# Side-chain swaps in an antibody against archaeal SRP19

A loop glutamate, approached by both the first and third heavy-chain CDRs of an antibody Fv, is the most distinctive residue of this site on the archaeal signal recognition particle 19 kDa protein (SRP19). Around it lie strands rich in charged side chains and a helix with a partly hydrophobic face. All structures and changes in binding described here come from computation, not from measurement.

Target sequence: MAYDDDTAIVLWPEYFDSGLTRAQGRRLPTALCVKQPSLDMIAKGAILLDLEYRVIEDKSYPSDWPSKRGCVRVEKGKMKKSEILPKIGEILVKNQK

Starting Fv: VH: QITLKESGPTLVKPTQTLTLTCTVSGFSLTDYGVHWIRQPPGKALEWLGVIYASGEKDYNAAFMSRLTITKDNSKNQVVLTMNNMDPVDTATYYCARFIKHIYSLVYWGQGTLVTVSS VL: DIQMTQSPSSLSASVGDRVTITCKASQDISSFLAWYQQKPGKAPKLLIYDASSRYTGVPDRFSGSGYGTDFTFTISSLQPEDIATYFCQQKLKSPWTFGQGTKLEIK

The predicted pose of the binder on its target:
Amino acid sequence: MAYDDDTAIVLWPEYFDSGLTRAQGRRLPTALCVKQPSLDMIAKGAILLDLEYRVIEDKSYPSDWPSKRGCVRVEKGKMKKSEILPKIGEILVKNQK
Amino acid sequence: QITLKESGPTLVKPTQTLTLTCTVSGFSLTDYGVHWIRQPPGKALEWLGVIYASGEKDYNAAFMSRLTITKDNSKNQVVLTMNNMDPVDTATYYCARFIKHIYSLVYWGQGTLVTVSS
Amino acid sequence: DIQMTQSPSSLSASVGDRVTITCKASQDISSFLAWYQQKPGKAPKLLIYDASSRYTGVPDRFSGSGYGTDFTFTISSLQPEDIATYFCQQKLKSPWTFGQGTKLEIK
């Protein structure tokens, strides 16, 4: 049985949070991050990339356990996982509120 | 031309299991998910769940204990199974697909009324 | 679950009238709201997505506005063919939820 990380992509807010260190969960350079990214911002990023998504509110990123910031689960499309993260980051930075 | 069509029994007795089939045309089930929605007569629509292109599922928690959605990509069929039917489950059942960049359900089947009574 | 509350539940108006329907979400849903029209015996038809964007082919008399929790749907000049039930739907979080609907009738 294959572990299914490759069939769906989980987008944690921590990945894109300029206020966190990489040890705390940030996965992109701070230039591709925003302060306190929200689930709706990430979901709009998925929409712009033409990806099916769902928002899951009750989960916490493991290294940010108490936060309960949720996540956005994205169906794997034609894009590789390594392409999706930077593209979401770019969209968040462009649309920073 | 994108179409979806629901088929199955129109009358089910209480406690029985409902099985509905959504047959799709004009798109691949490997590219798009299919949603199930129902509408009791004169009442609001209720989203039941989705089976995604990947085969992953998401169910409304209110129905999760008795709801199963499956598919056969090669047959262009999505199947809704709902156990332990009750008269309150009387509704028109729809399958639907959305347009991704609009993120809205645009393509709906015509719906099929399922009546649950003795 | 996010509750969607519409008002009014029913409405009677004359051709040419401006009609306004409101929808309140129990939680902040940003702009993840759609408006549908449903005629008797038919599947719902999308009118407005992303709170304010008209879907392809929808007449410009139909409009939507709002952000967060409070949303408004307007028909600027009611036409006879607009007899239907109208309802909102939030699409931010599973389960997707719908308003109870507003039945619109012509006097």

Numbering is sequential along each chain. Antibody residues carry the prefix H: (heavy) or L: (light), and unprefixed residues, such as the loop glutamate Glu52, belong to the target. Each design is made from and compared with the template, the best design so far, which is initially the starting Fv.

## Aspartate in place of H:Phe98, isoleucine in place of L:Leu92

Aspartate in place of H:Phe98, together with isoleucine in place of L:Leu92, is predicted to be harmful. In the template, the CDR-H3 phenylalanine rests against Glu52, while the CDR-L3 leucine only grazes Asp40, Tyr53 and Val55. The variant cannot be placed reliably on the target. Repulsion between the new aspartate and Glu52 is plausible, but neither swap can be blamed alone, and neither is kept.

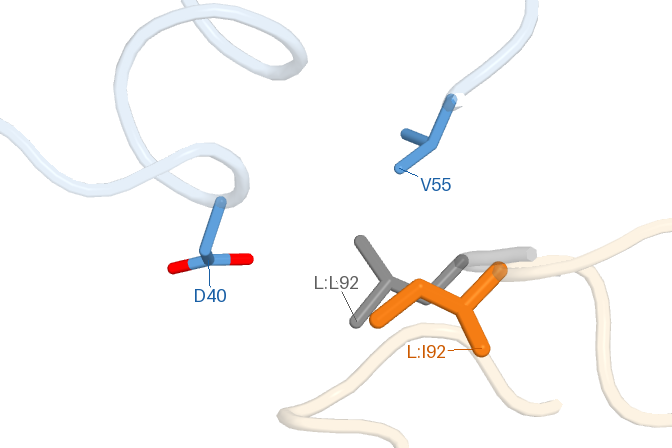
Isoleucine in place of L:Leu92 near Asp40 and Val55, with the old side chain gray, the new one orange and target residues blue. Dashes in these pictures mark polar contacts in a single prediction; the text goes by what most predictions agree on, which may be fewer bonds.

## Methionine in place of L:Ser31

Methionine in place of L:Ser31 gives a predicted loss. This CDR-L1 serine forms a hydrogen bond with Lys44 on the helix. The variant's binding geometry is uncertain, but a long, largely nonpolar side chain is probably a poor substitute for a hydroxyl beside lysine. Serine stays.

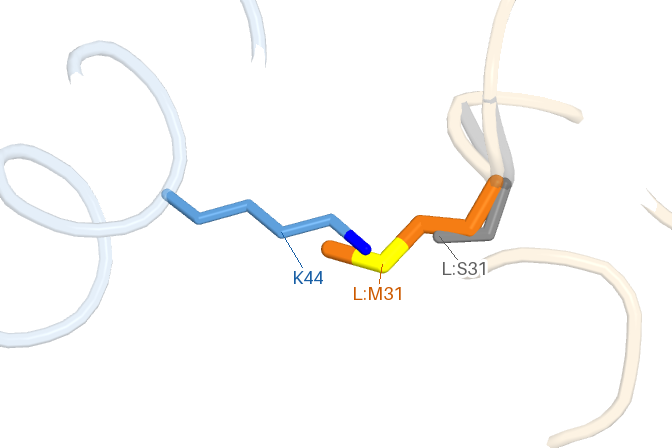
Methionine in place of L:Ser31, overlaid on the template's pose beside Lys44.

## Serine in place of L:Lys93

With serine in place of L:Lys93, the predicted effect is negative. The CDR-L3 lysine lies against Glu57 and forms a salt bridge with it. No dependable model of the new complex emerges, though serine presumably lacks both the reach and the charge for this pairing. The template keeps its lysine.

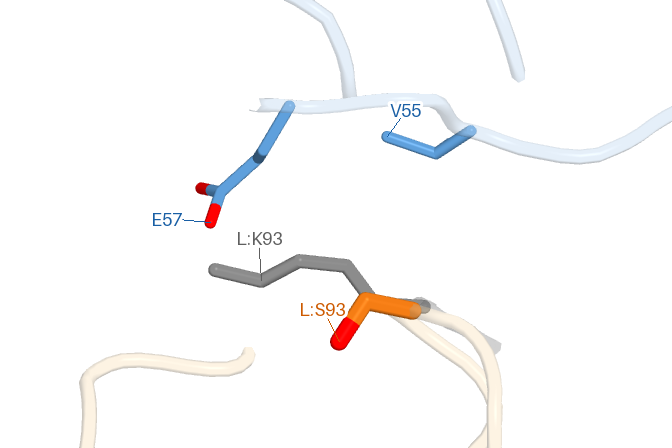
Serine in place of L:Lys93, overlaid on the template's pose with Val55 and Glu57.

## Glutamate in place of L:Ser30

Glutamate in place of L:Ser30 is predicted to be harmful and is dropped. The serine, in CDR-L1, sits against Asp40 and hydrogen-bonds to it. Glutamate would exchange a hydrogen-bond donor for a larger group with the same charge as Asp40. That mismatch is an inference, since the variant's position is unresolved.

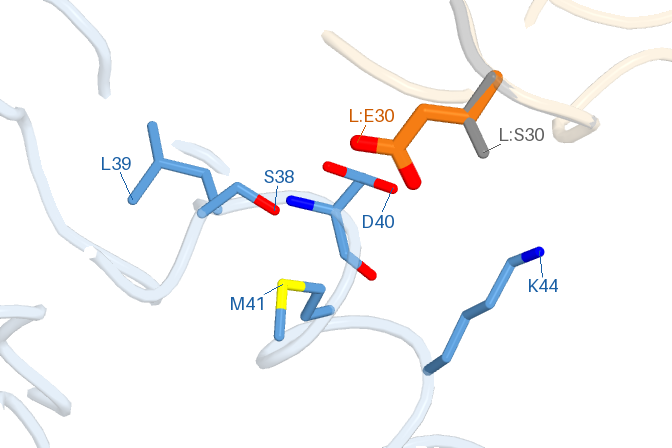
Glutamate in place of L:Ser30, overlaid on the template's pose with Ser38, Leu39, Asp40, Met41 and Lys44.

## Tyrosine in place of H:His101

Tyrosine in place of H:His101 is predicted to be harmless, with no clear benefit. The CDR-H3 histidine makes a backbone hydrogen bond to Asp50, whereas tyrosine merely brushes Ile47, Leu48 and Asp50. Elsewhere, L:Lys91 gains a backbone hydrogen bond to Tyr53, which may offset the lost one. The template is unchanged.

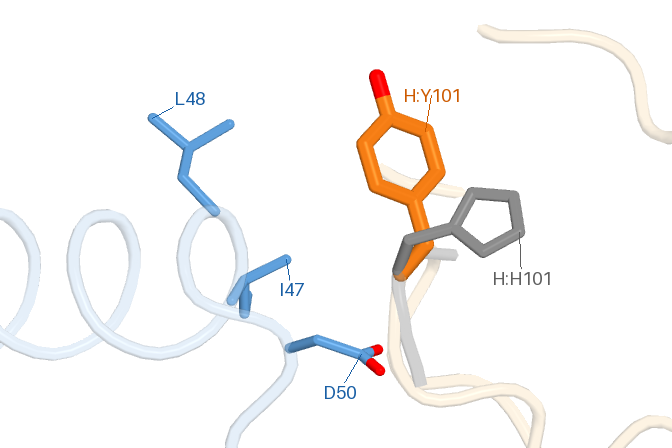
Tyrosine in place of H:His101, with Ile47, Leu48 and Asp50.

## Alanine in place of H:Tyr52

Alanine in place of H:Tyr52 brings a predicted loss. The CDR-H2 tyrosine leans on Glu75, in a target strand. Although the variant yields no trustworthy arrangement, a methyl group is unlikely to cover the surface that the ring does. Tyrosine is retained.

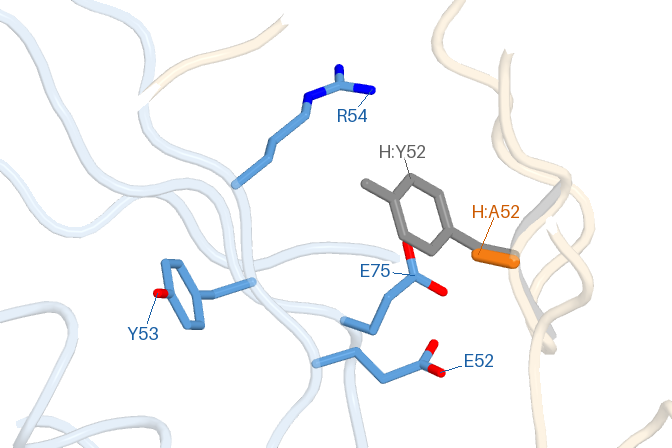
Alanine in place of H:Tyr52, overlaid on the template's pose with Glu52, Tyr53, Arg54 and Glu75.

## Lysine in place of H:Tyr32, arginine in place of L:Lys93

For lysine in place of H:Tyr32 combined with arginine in place of L:Lys93, the predicted effect is negative. The CDR-H1 tyrosine has only marginal contact with Glu52, and L:Lys93 pairs with Glu57. Both new side chains seem suited to their acidic neighbours, so the old contacts do not explain the result, and the new ones cannot be modelled with confidence. Either swap could be responsible, and both are discarded.

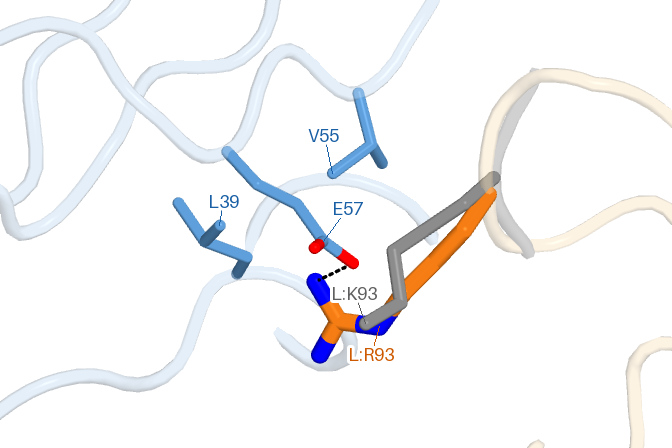
Arginine in place of L:Lys93, with Leu39, Val55 and Glu57.

## Arginine in place of L:Phe32

Arginine in place of L:Phe32 is predicted to be harmful. The CDR-L1 ring spreads across the helix, covering Asp40, Ala43, Lys44 and Ile47. The variant has no reliable placement, but a flexible cation probably suits Ala43 and Ile47 poorly and may be repelled by Lys44. Phenylalanine remains.

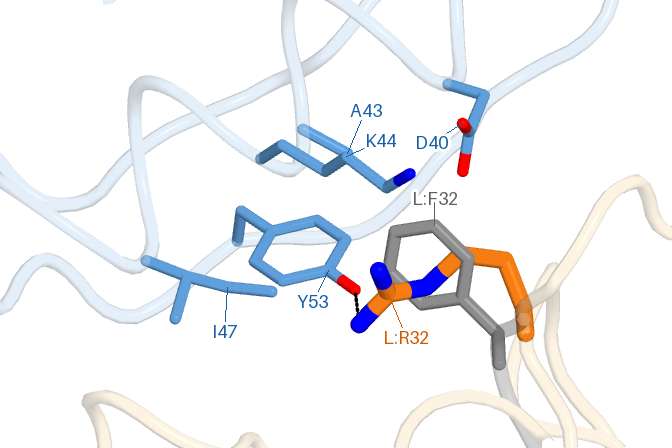
Arginine in place of L:Phe32, with Asp40, Ala43, Lys44, Ile47 and Tyr53.

## Threonine in place of L:Ser30

Threonine in place of L:Ser30 produces a predicted loss, so serine again stays. Threonine retains a hydroxyl that could bond to Asp40 as serine's does, yet the modelled complex is uncertain. Taken with the glutamate design, this suggests that size matters here, and that even an added methyl branch is hard to accommodate.

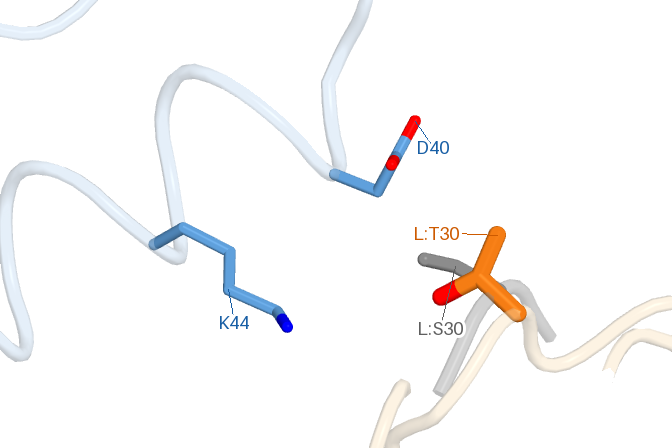
Threonine in place of L:Ser30, with Asp40 and Lys44.

## Glycine in place of H:Ala53, arginine in place of H:His101

Glycine in place of H:Ala53, together with arginine in place of H:His101, is predicted to be helpful, and this design becomes the template. In CDR-H2, alanine skims Glu52 and Glu75, and glycine skims only Glu75. Arginine preserves the backbone hydrogen bond to Asp50. Further away, H:Asp58 gains a salt bridge with Arg54, and L:Lys91 a backbone hydrogen bond to Tyr53. Positive charge near Asp50 or a more pliable CDR-H2 could each contribute, but this design does not separate them.

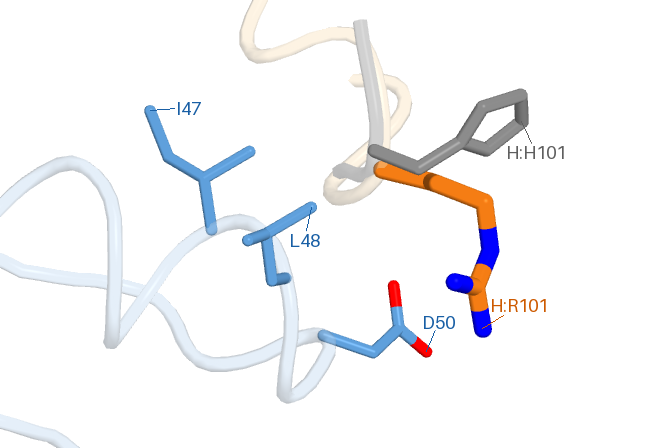
Arginine in place of H:His101, with Ile47, Leu48 and Asp50.

## Isoleucine in place of H:Phe98

Isoleucine in place of H:Phe98 gives a large predicted gain and is carried forward. In the current template the phenylalanine has only glancing contact with Glu52. Isoleucine settles against that glutamate, and H:Tyr103 now does so too. A compact, branched hydrophobic side chain may let CDR-H3 close around Glu52 better than a ring does, without the like charge that aspartate would bring.

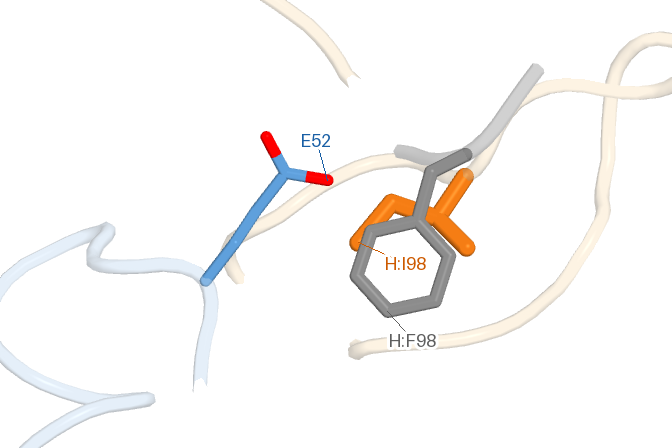
Isoleucine in place of H:Phe98, with Glu52.

## Tyrosine in place of L:Lys91

With tyrosine in place of L:Lys91, the predicted effect is positive, and the swap joins the template. Both residues make the same backbone hydrogen bond from CDR-L3 to Tyr53, so the contacts leave the gain unexplained. One possibility is that a neutral ring is easier to bury here than a charged amine.

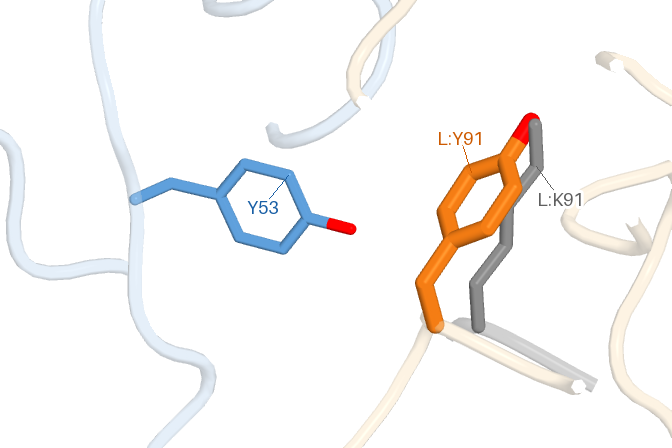
Tyrosine in place of L:Lys91, with the target's Tyr53.

## Aspartate in place of H:Arg101

Aspartate in place of H:Arg101 leads to a predicted loss. By this stage the arginine lies along Leu48 and holds Asp50 through a salt bridge as well as its backbone hydrogen bond. Aspartate gives these up and only brushes Ile47 and Asp50. Since histidine and tyrosine fare alike, a cation does not appear essential, but an acid probably conflicts with Asp50. Arginine is kept.

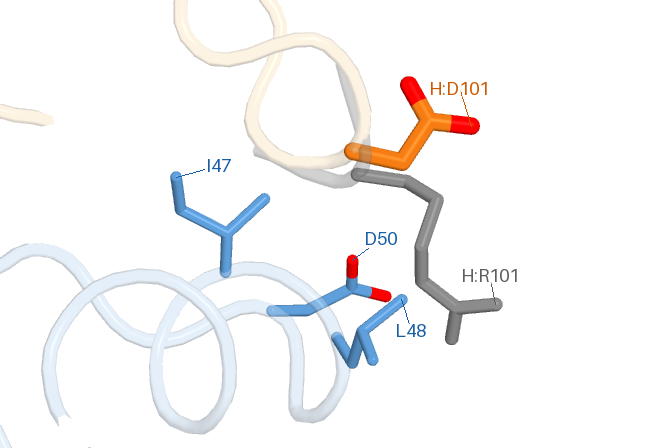
Aspartate in place of H:Arg101, with Ile47, Leu48 and Asp50.

## Serine in place of H:Gly33

Serine in place of H:Gly33 has an essentially neutral predicted effect. The backbone hydrogen bond from CDR-H1 to Glu52 persists and the hydroxyl also bonds to that glutamate, but H:Tyr52 loses the close contact with Glu52 that it has in the template. The changes may cancel, and glycine stays.

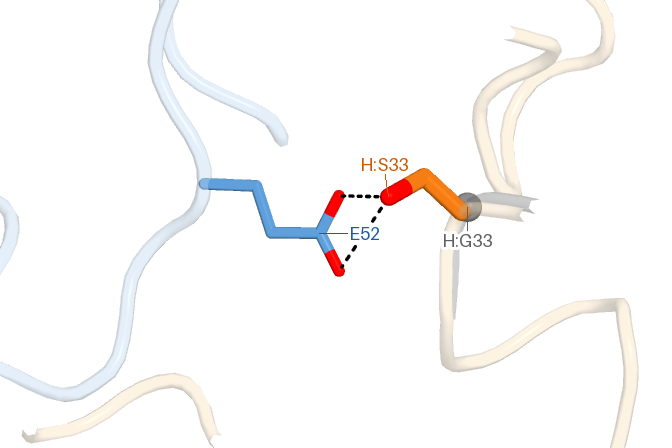
Serine in place of H:Gly33, with Glu52.

## Histidine in place of H:Tyr52

Histidine in place of H:Tyr52 is predicted to be harmless, though it is not adopted. Tyrosine rests on both Glu52 and Glu75, while histidine keeps the Glu75 contact and hydrogen-bonds to Glu52. Set beside the alanine design, this suggests that either ring supplies the bulk needed against Glu75.

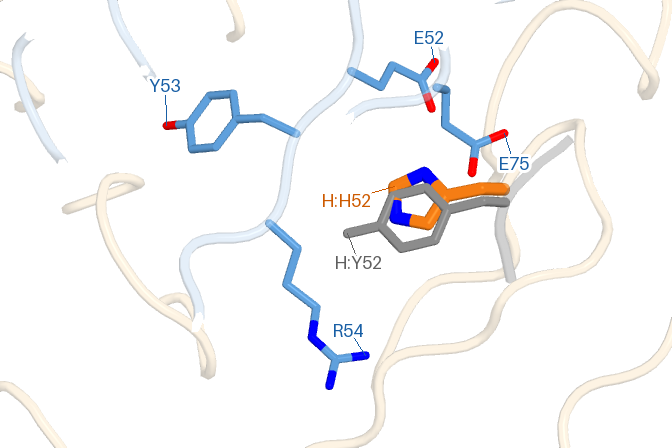
Histidine in place of H:Tyr52, with Glu52, Tyr53, Arg54 and Glu75.

## Alanine in place of H:Gly33

Alanine in place of H:Gly33 brings neither a predicted gain nor a loss, and the template stands. The backbone hydrogen bond to Glu52 survives, as it does with serine. This position seems to act through its main chain and to tolerate a small side chain.

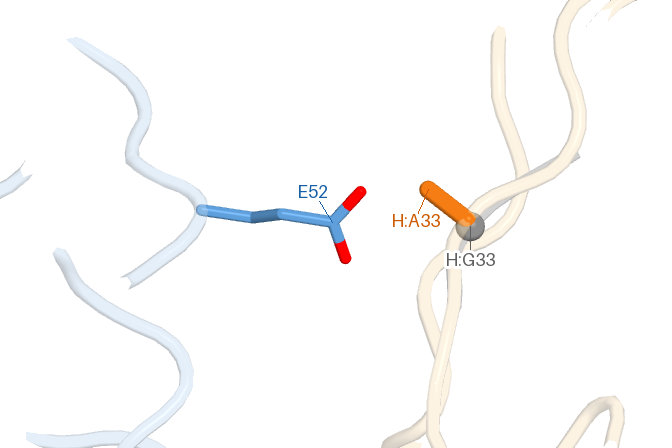
Alanine in place of H:Gly33, with Glu52.

## The resulting design and the preferences of the site

The best design overall has glycine in place of H:Ala53, isoleucine in place of H:Phe98, arginine in place of H:His101 and tyrosine in place of L:Lys91. Its predicted gain over the starting Fv is large, and its interface is modelled with confidence.

Final Fv: VH: QITLKESGPTLVKPTQTLTLTCTVSGFSLTDYGVHWIRQPPGKALEWLGVIYGSGEKDYNAAFMSRLTITKDNSKNQVVLTMNNMDPVDTATYYCARIIKRIYSLVYWGQGTLVTVSS VL: DIQMTQSPSSLSASVGDRVTITCKASQDISSFLAWYQQKPGKAPKLLIYDASSRYTGVPDRFSGSGYGTDFTFTISSLQPEDIATYFCQQYLKSPWTFGQGTKLEIK

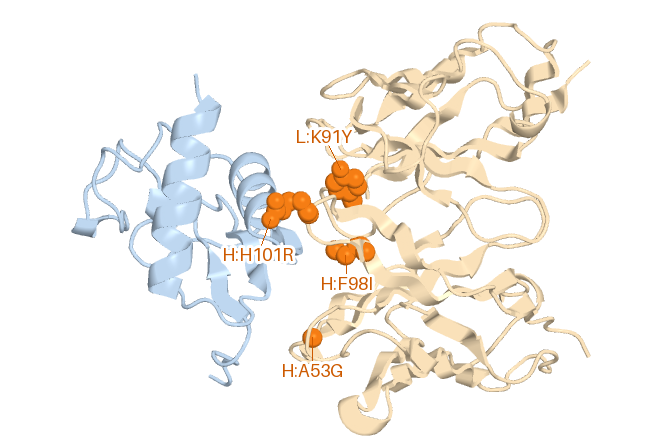
The whole final complex, with the target pale blue, the antibody pale orange and the side chains that differ from the start as orange spheres.

On the heavy chain, the predictions favor a close fit around the acidic loop: a compact hydrophobic residue such as H:Ile98 against Glu52, a small residue at H:33, a ring at H:52, and a long cation such as H:Arg101 beside Leu48 and Asp50. H:Gly53 accompanies that arginine, with its own contribution unknown. H:Lys100 and H:Tyr103 also engage the loop, while H:Ser54, H:Glu56 and H:Asp58 meet Glu75, Arg73 and Arg54 respectively, although no swap tests these positions.

On the light chain, the predictions favor small hydroxyl side chains at L:30 and L:31, phenylalanine at L:32 across the helix, tyrosine over lysine at L:91, and lysine at L:93 opposite Glu57. They argue against acids facing Asp40, Asp50 and possibly Glu52, against enlarging the serines at L:30 and L:31, and against removing the rings at H:52 and L:32.